Designing a nanobody against a Streptomyces barrel-like protein

An aspartate on a loop of the target meets arginine and tyrosine side chains from the starting nanobody's CDR2, while CDR3 lies along other loops and a strand isoleucine. The target is an allene oxide cyclase barrel-like domain-containing protein from Streptomyces.

Target sequence, possibly one domain of the protein: MSAATGLAALLVCSHPASASSSTTPVPEPEAVFELVARQTQISSIDVDGSSGPSQGDEIVVSGDLIFGSATVGNFGEVCTMTRTAPLDEFDLQCAGSLTLAQGQITFQGQFTVTGAGPGDINFAITGGTGSYKTARGFIHAANVSDTDTQLTVHLIR

Starting nanobody: QVQLQESGGGLVQAGGSLRLSCTTSGFDFDVSVFSWFRQAPGEEREFVGRIYPRFNVTRYADSVKGRFTISRDNAKNTFYLQMNSLKTEDTAVYYCAARGLLGDRLYWGQGTQVTVSS

Predicted complex (target, then binder):
Amino acid sequence: MSAATGLAALLVCSHPASASSSTTPVPEPEAVFELVARQTQISSIDVDGSSGPSQGDEIVVSGDLIFGSATVGNFGEVCTMTRTAPLDEFDLQCAGSLTLAQGQITFQGQFTVTGAGPGDINFAITGGTGSYKTARGFIHAANVSDTDTQLTVHLIR
Amino acid sequence: QVQLQESGGGLVQAGGSLRLSCTTSGFDFDVSVFSWFRQAPGEEREFVGRIYPRFNVTRYADSVKGRFTISRDNAKNTFYLQMNSLKTEDTAVYYCAARGLLGDRLYWGQGTQVTVSS
């Protein structure tokens, strides 16, 4: 398998040549591409030692970004519990970065975790570095296994 | 490669007790959530209880509250369902299940039969 699928991580859902060479002045189109975020480290941090989740508790995650079968980058994410409820429900405010060969994409958002888990999550793209320095849009995240989350990146530059 | 395997099912008289075990592999208890479900013939799978080991928190369905208790032994990668004051309506196949703390996808065991006779 060639590494070409990994080299076009931002533009895989579009062809590589046209993403950088348009001569027509049109609104920047949304580029859509998919990655798997594969968790390799996760910790939960208890701020007060008490039973149950507490406001200010953190969950910290890092891992690999996979395109097809290839590792194309890495990610890190910090989530802070902003709300807890008497049942097994809590809100997480998360922020993180996708690091790819062409630069970083940053993201953040809040979601609720219930007894069934978080469900599908949308994160706002807050910016980036390198080729992504003007990035906006959102990332849809859907859990597909204990370690893997399907990311669908809706990127506007 | 994650796995869950139930054990300890069997036949018990109403009013009696039974303890089920779920032995796991591939799960980090600090960031996992473990559950028990049950399914009677012709019915949908019913939530029984859940444990959040990191937070030392349990939650139970109303139908079993006060009679059933979930516990764990992190060193053995095992969690348990202690069932007391059993009733005939507790007859079912019991399944253990697990997910990541931030995950949605449940991984299921094979099930173990519990039969409560009057």

All structures and binding outcomes here come from computation, and none has been measured. Numbering is sequential along each chain and follows no antibody scheme. Each design makes substitutions in the current lead, initially the starting nanobody, and is compared with it.

1. Problem: What happens when CDR3 takes Arg99 to Asn? Solution: A large predicted loss follows. Arg99 hydrogen-bonds to the backbone of target Thr114 and Gly115 and rests against Ala116. With Asn, no reliable binding arrangement emerges, perhaps because the shorter side chain cannot reach that loop.

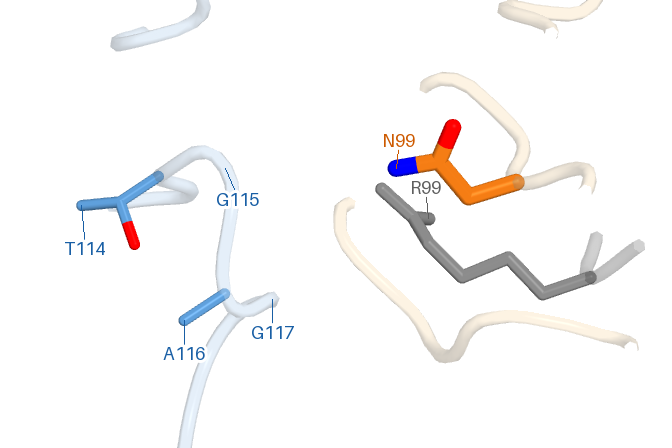
Arg99 to Asn beside target Thr114, Gly115 and Ala116, with the old side chain gray, the new one orange and target residues blue. These views use one predicted model apiece and draw its polar contacts as dashes; the text goes by what most predictions agree on, which may be fewer bonds.

2. Problem: How does CDR2 fare with Arg50 to Asn and Arg59 to Gly? Solution: The pair brings a large predicted loss. Both arginines form salt bridges with target Asp88, and Arg50 also hydrogen-bonds to the target's Gly115 backbone. The new design cannot be placed with confidence, and neither substitution can be blamed alone.

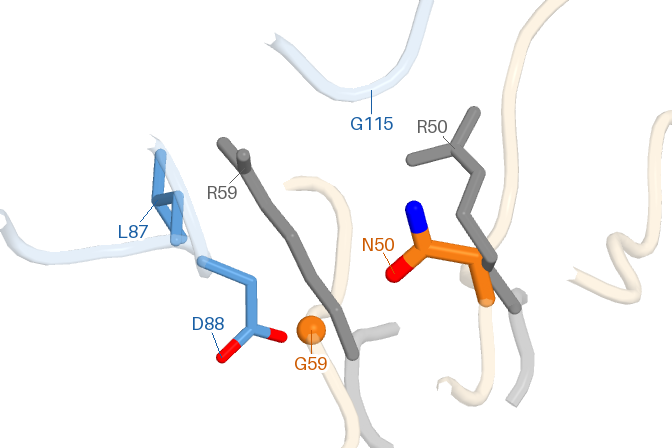
Arg50 to Asn and Arg59 to Gly, with target Leu87, Asp88 and Gly115.

3. Problem: What does Gly100 to Glu do in CDR3? Solution: It gives a predicted loss. Glycine's backbone hydrogen bond to target Asp146 gives way to a bond with Gln39 and packing against Ile42. Nearby binder residues also gain contacts with target Phe90 and Asn143, so contacts alone do not explain the loss. Glycine's flexibility may matter.

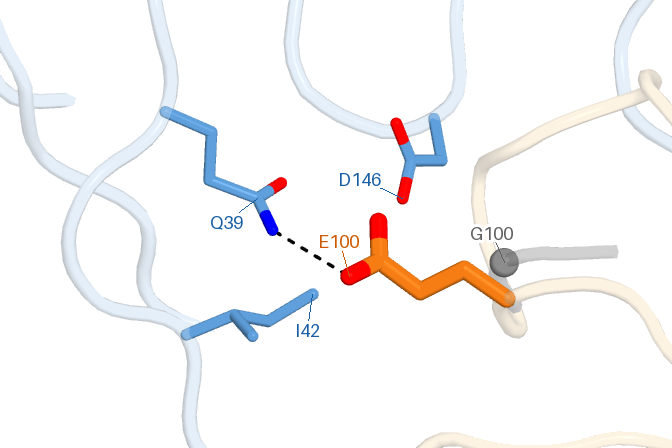
Gly100 to Glu, with target Gln39, Ile42 and Asp146.

4. Problem: What comes of Arg59 to Val in CDR2? Solution: The predicted loss is large. Arg59 lies against target Leu87 and pairs its charge with Asp88, whereas the valine design finds no dependable fit. A short, branched side chain probably falls short of these residues.

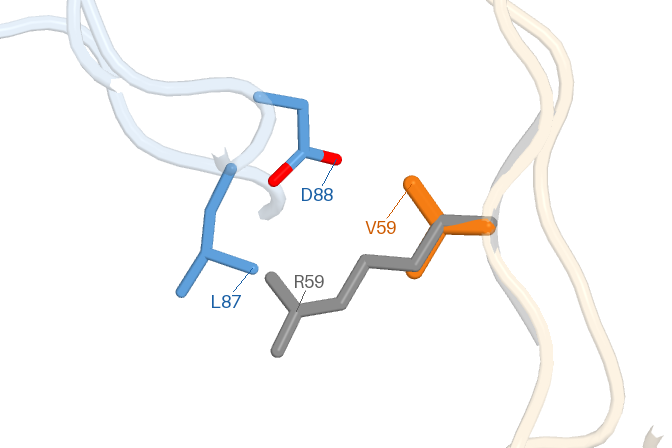
Arg59 to Val, laid onto the earlier design's pose beside target Leu87 and Asp88.

5. Problem: How does Tyr52 to Asn in CDR2 turn out? Solution: It produces a large predicted loss. Tyr52 both hydrogen-bonds to target Asp88 and presses against it, and with Asn the complex becomes uncertain. Asparagine can donate a hydrogen bond but likely lacks the reach.

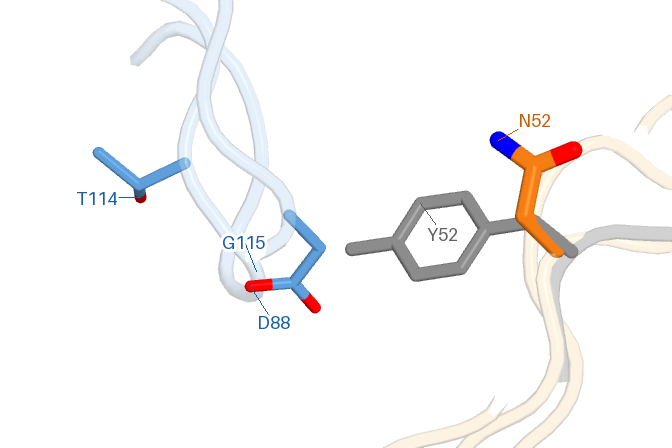
Tyr52 to Asn, laid onto the earlier design's pose near target Asp88, Thr114 and Gly115.

6. Problem: What about Tyr52 to His? Solution: This is a predicted loss, though milder than with Asn. Histidine only grazes target Asp88, and binder Arg50 and Arg105 lose their hydrogen bonds to the target backbone. A smaller ring may fill part of tyrosine's space without replacing its hydroxyl.

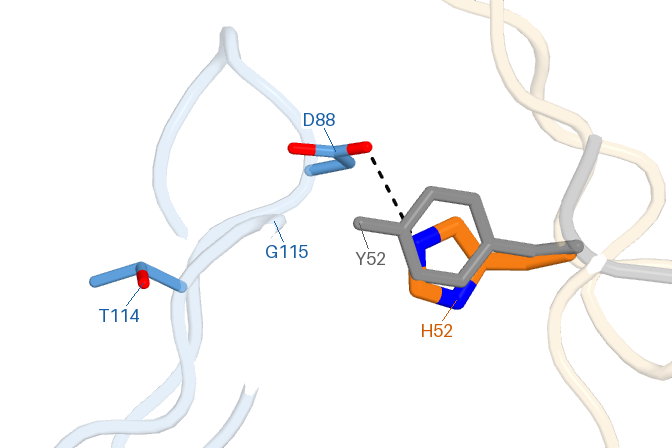
Tyr52 to His, with target Asp88, Thr114 and Gly115.

7. Problem: What follows from Arg105 to Lys with Tyr107 to Phe in CDR3? Solution: Predicted binding is essentially unchanged, and the current lead stays. Position 105 trades a hydrogen bond to the target's Val144 backbone for one from its own backbone to Asn143. Phe107 still touches target Asp146 but gives up tyrosine's hydrogen bond there and its contact with Ser145. Those interactions appear replaceable.

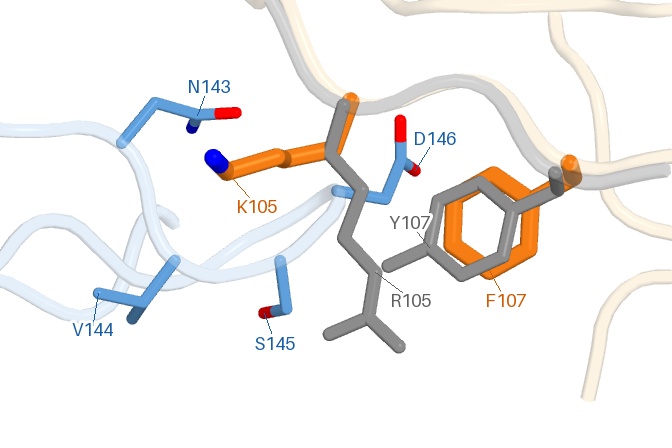
Arg105 to Lys and Tyr107 to Phe, with target Asn143 through Asp146.

8. Problem: What is the effect of Arg54 to Leu in CDR2? Solution: The design suffers a large predicted loss. Arg54 hydrogen-bonds to both the side chain and backbone of Ser44, on a target strand. Leucine's side chain can do neither, which may be why no convincing complex appears.

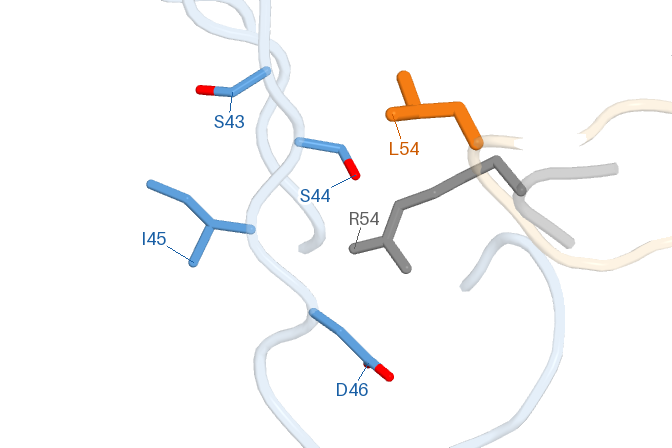
Arg54 to Leu, with target Ser43 through Asp46.

9. Problem: How does CDR3 respond to Gly100 to Tyr plus Asp104 to Ile? Solution: A large loss is predicted. In the current lead, Gly100 hydrogen-bonds to target Asp146, and Asp104 to target Gly119 and Asn143. The new design has no trustworthy placement, which could reflect bulk at 100, lost polarity at 104, or both.

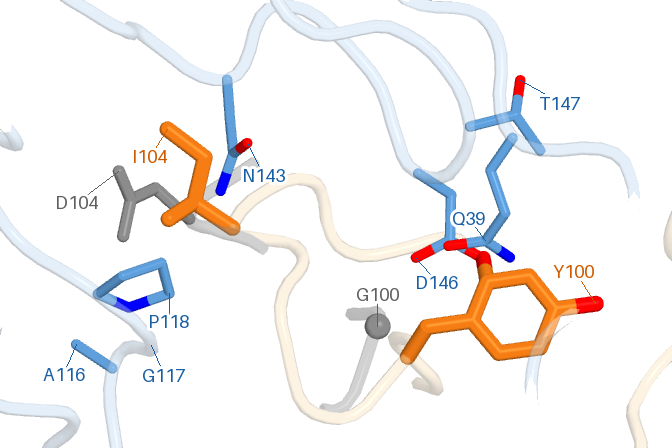
Gly100 to Tyr and Asp104 to Ile, near target Gln39, Pro118, Asn143 and Asp146.

10. Problem: What do Leu102 to Val and Gly103 to Ser do in CDR3? Solution: Together they cause a large predicted loss. Leu102 sits against target Ile59, while Gly103 only brushes target Ala116 through Pro118 and Asn143. The new arrangement is unresolved. Shortening the leucine may weaken a hydrophobic contact, but its effect is not isolated.

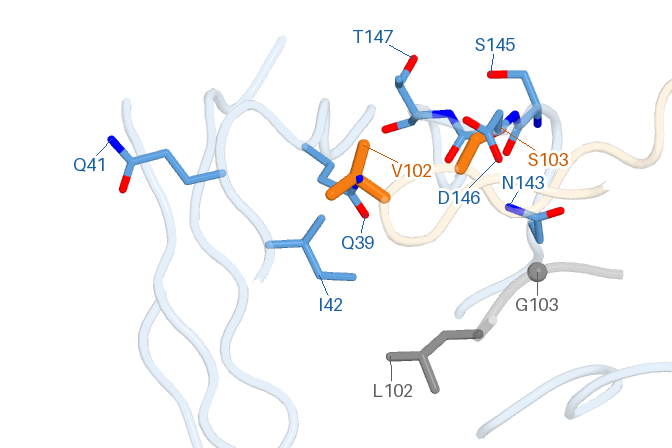
Leu102 to Val and Gly103 to Ser, laid onto the earlier design's pose near target Gln39, Ile42, Asn143 and Asp146.

11. Problem: What if Val31 to Leu in CDR1 accompanies Arg54 to Phe in CDR2? Solution: The result is a large predicted loss. Val31 contacts target Ile42 and Arg54 bonds to target Ser44, but the new design has no reliable fit. As in design 8, losing arginine's hydrogen bonds could suffice, although Leu31 may contribute.

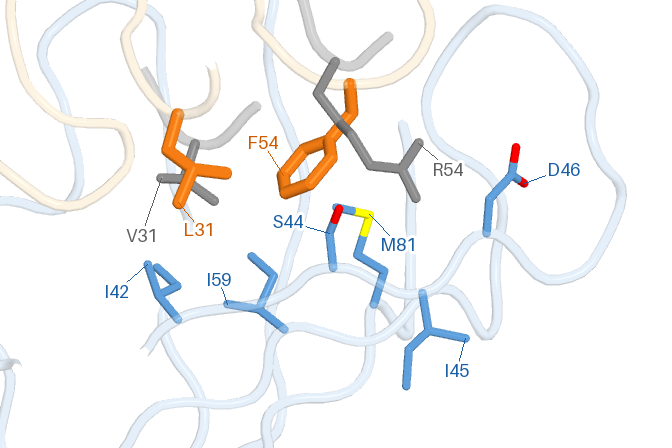
Val31 to Leu and Arg54 to Phe, with target Ile42, Ser44 and Ile59.

12. Problem: Where does Tyr107 to Asn in CDR3 lead? Solution: It yields a predicted gain and becomes the current lead. Tyrosine lies against target Ser145 and Asp146 and bonds to the latter's backbone, whereas asparagine hydrogen-bonds to the Asp146 side chain. A compact amide may suit that carboxylate better, even though binder Arg105 loses its bond to target Val144.

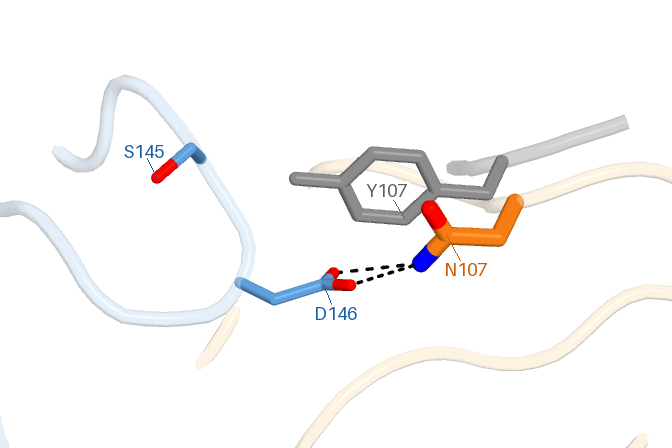
Tyr107 to Asn, with target Ser145 and Asp146.

13. Problem: What results from Arg59 to Tyr in CDR2 with Gly103 to Arg in CDR3? Solution: There is a predicted gain, and both join Asn107 in the current lead. Tyr59 replaces the salt bridge to target Asp88 with packing against Leu87 and Asp88. Where glycine made little contact, Arg103 hydrogen-bonds to target Asn143 and Thr149 and the backbone of Ser145, Asp146 and Asp148. That network plausibly helps, but neither substitution is tested alone.

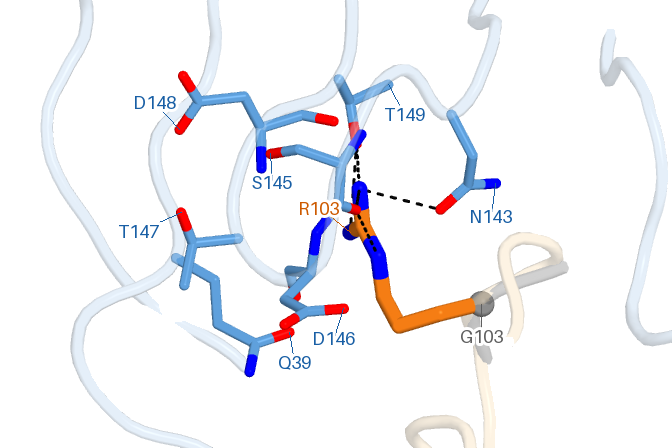
Gly103 to Arg, with target Asn143 and Ser145 through Thr149.

14. Problem: How does Asp104 to Asn in CDR3 compare? Solution: A predicted gain carries it into the current lead. Asp104 sits close to the like charge of target Asp120. Asparagine keeps the hydrogen bond to the target's Gly119 backbone and bonds through its own backbone to Asn143, though packing against Pro118 is lost. Relief of charge repulsion is the likely benefit.

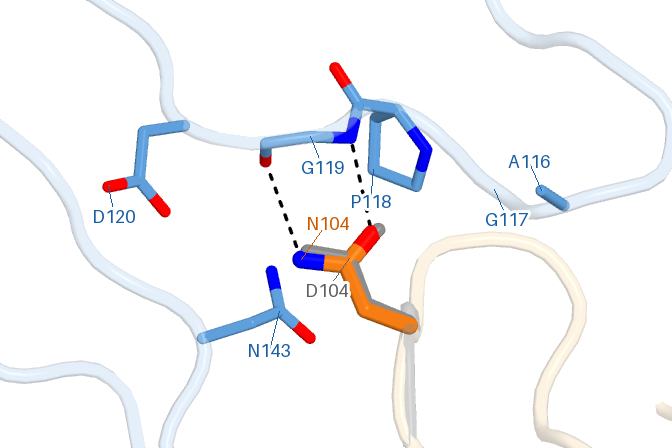
Asp104 to Asn, with target Pro118, Gly119, Asp120 and Asn143.

15. Problem: What does Phe55 to Ile change in CDR2? Solution: It brings a large predicted loss. Phe55 nestles against target Gly52, Pro53 and Met81, with a hydrogen bond between its backbone and that of Gly52. Isoleucine loses that bond and the Met81 contact, although binder Leu101 now reaches target Phe90. The flat ring seems to seat this loop better.

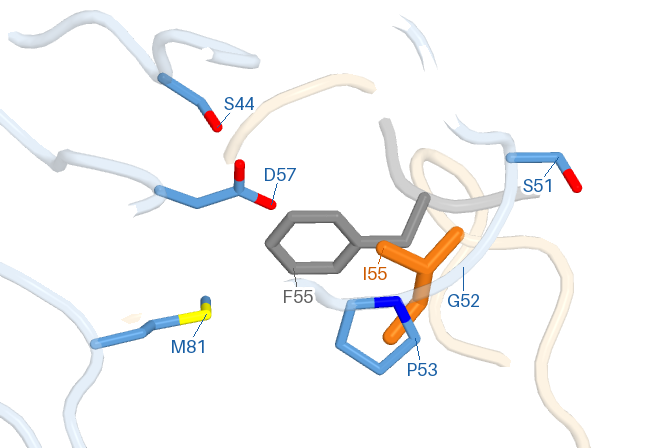
Phe55 to Ile, with target Gly52, Pro53 and Met81.

16. Problem: How do Arg99 to Asn and Leu102 to Tyr fare together in CDR3? Solution: They give a large predicted loss. Arg99 holds the target backbone at Thr114 and Gly115, and Leu102 meets target Ile59. No credible complex remains after the substitutions. Asn99 alone is costly in design 1, so little can be concluded about Tyr102.

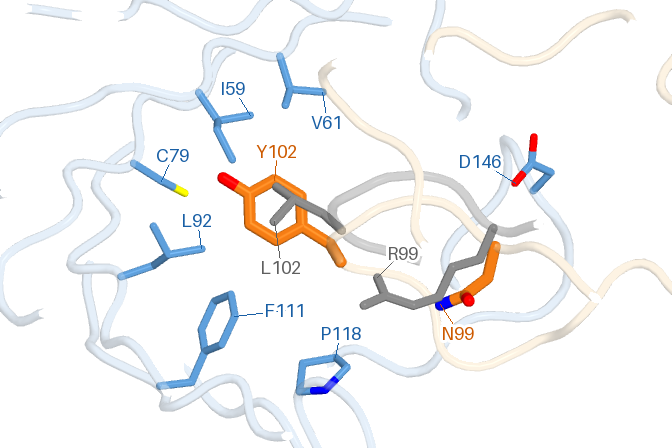
Arg99 to Asn and Leu102 to Tyr, near target Ile59, Val61, Leu92 and Pro118.

17. Problem: What happens with Val31 to Leu in CDR1 and Asn104 to Asp in CDR3? Solution: The outcome is a large predicted loss. Leu31 touches target Ile42 and Ser43 just as valine does. Asp104 loses the backbone hydrogen bond to target Asn143 and restores the charge removed in design 14. That reversal probably contributes, but the contacts do not fully explain the size of the loss.

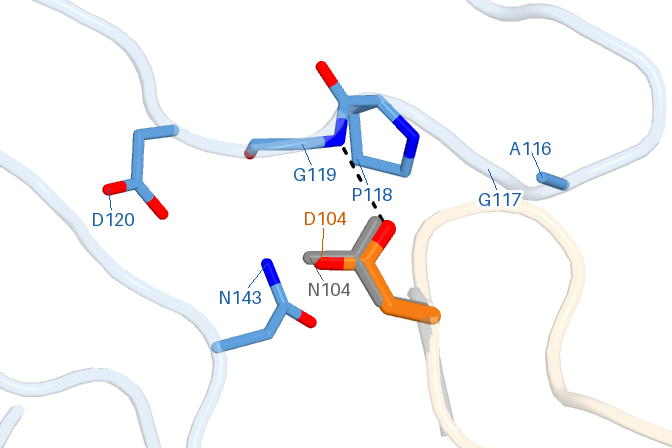
Asn104 to Asp, with target Pro118, Gly119, Asp120 and Asn143.

The best overall is design 14, which carries Arg59 to Tyr, Gly103 to Arg, Asp104 to Asn and Tyr107 to Asn. It shows a large predicted gain over the start, with a confidently modelled interface.

Final sequence: QVQLQESGGGLVQAGGSLRLSCTTSGFDFDVSVFSWFRQAPGEEREFVGRIYPRFNVTYYADSVKGRFTISRDNAKNTFYLQMNSLKTEDTAVYYCAARGLLRNRLNWGQGTQVTVSS

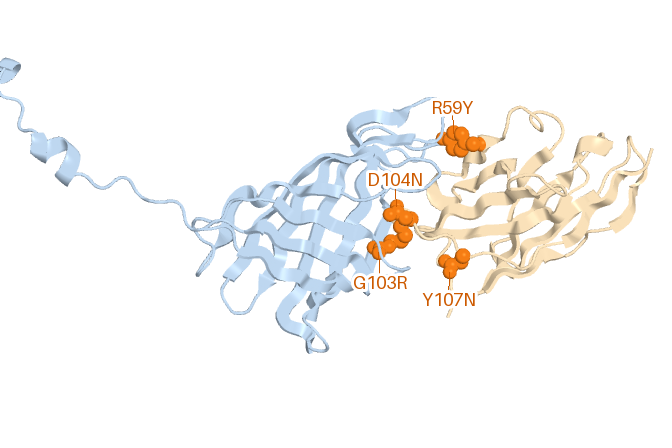
The whole final complex, with the target pale blue, the binder pale orange and side chains that differ from the start as orange spheres.

What does this target want from a binder? In CDR2, the predictions favor Tyr52 hydrogen-bonding to target Asp88, Arg54 bonding to target Ser44, and the Phe55 ring against target Gly52, Pro53 and Met81. The best design keeps the salt bridge from Arg50 to target Asp88, with a side chain at binder position 59 large enough to reach target Leu87 and Asp88.

In CDR3, they favor long hydrogen-bond donors reaching the target's loops: Arg99 and probably Arg103, whose gain is shared with Tyr59. They also favor glycine at 100 and neutral amides at 104 and 107, near target Asp120 and Asp146 respectively. Hydrophobic contact comes from binder Val31 on target Ile42, and from Leu101 and Leu102 on target Ile59. The predictions argue against shortening Arg54 or Arg99, replacing the rings at 52 and 55 with smaller groups, putting valine at 59, or placing an acidic side chain at 100 or 104.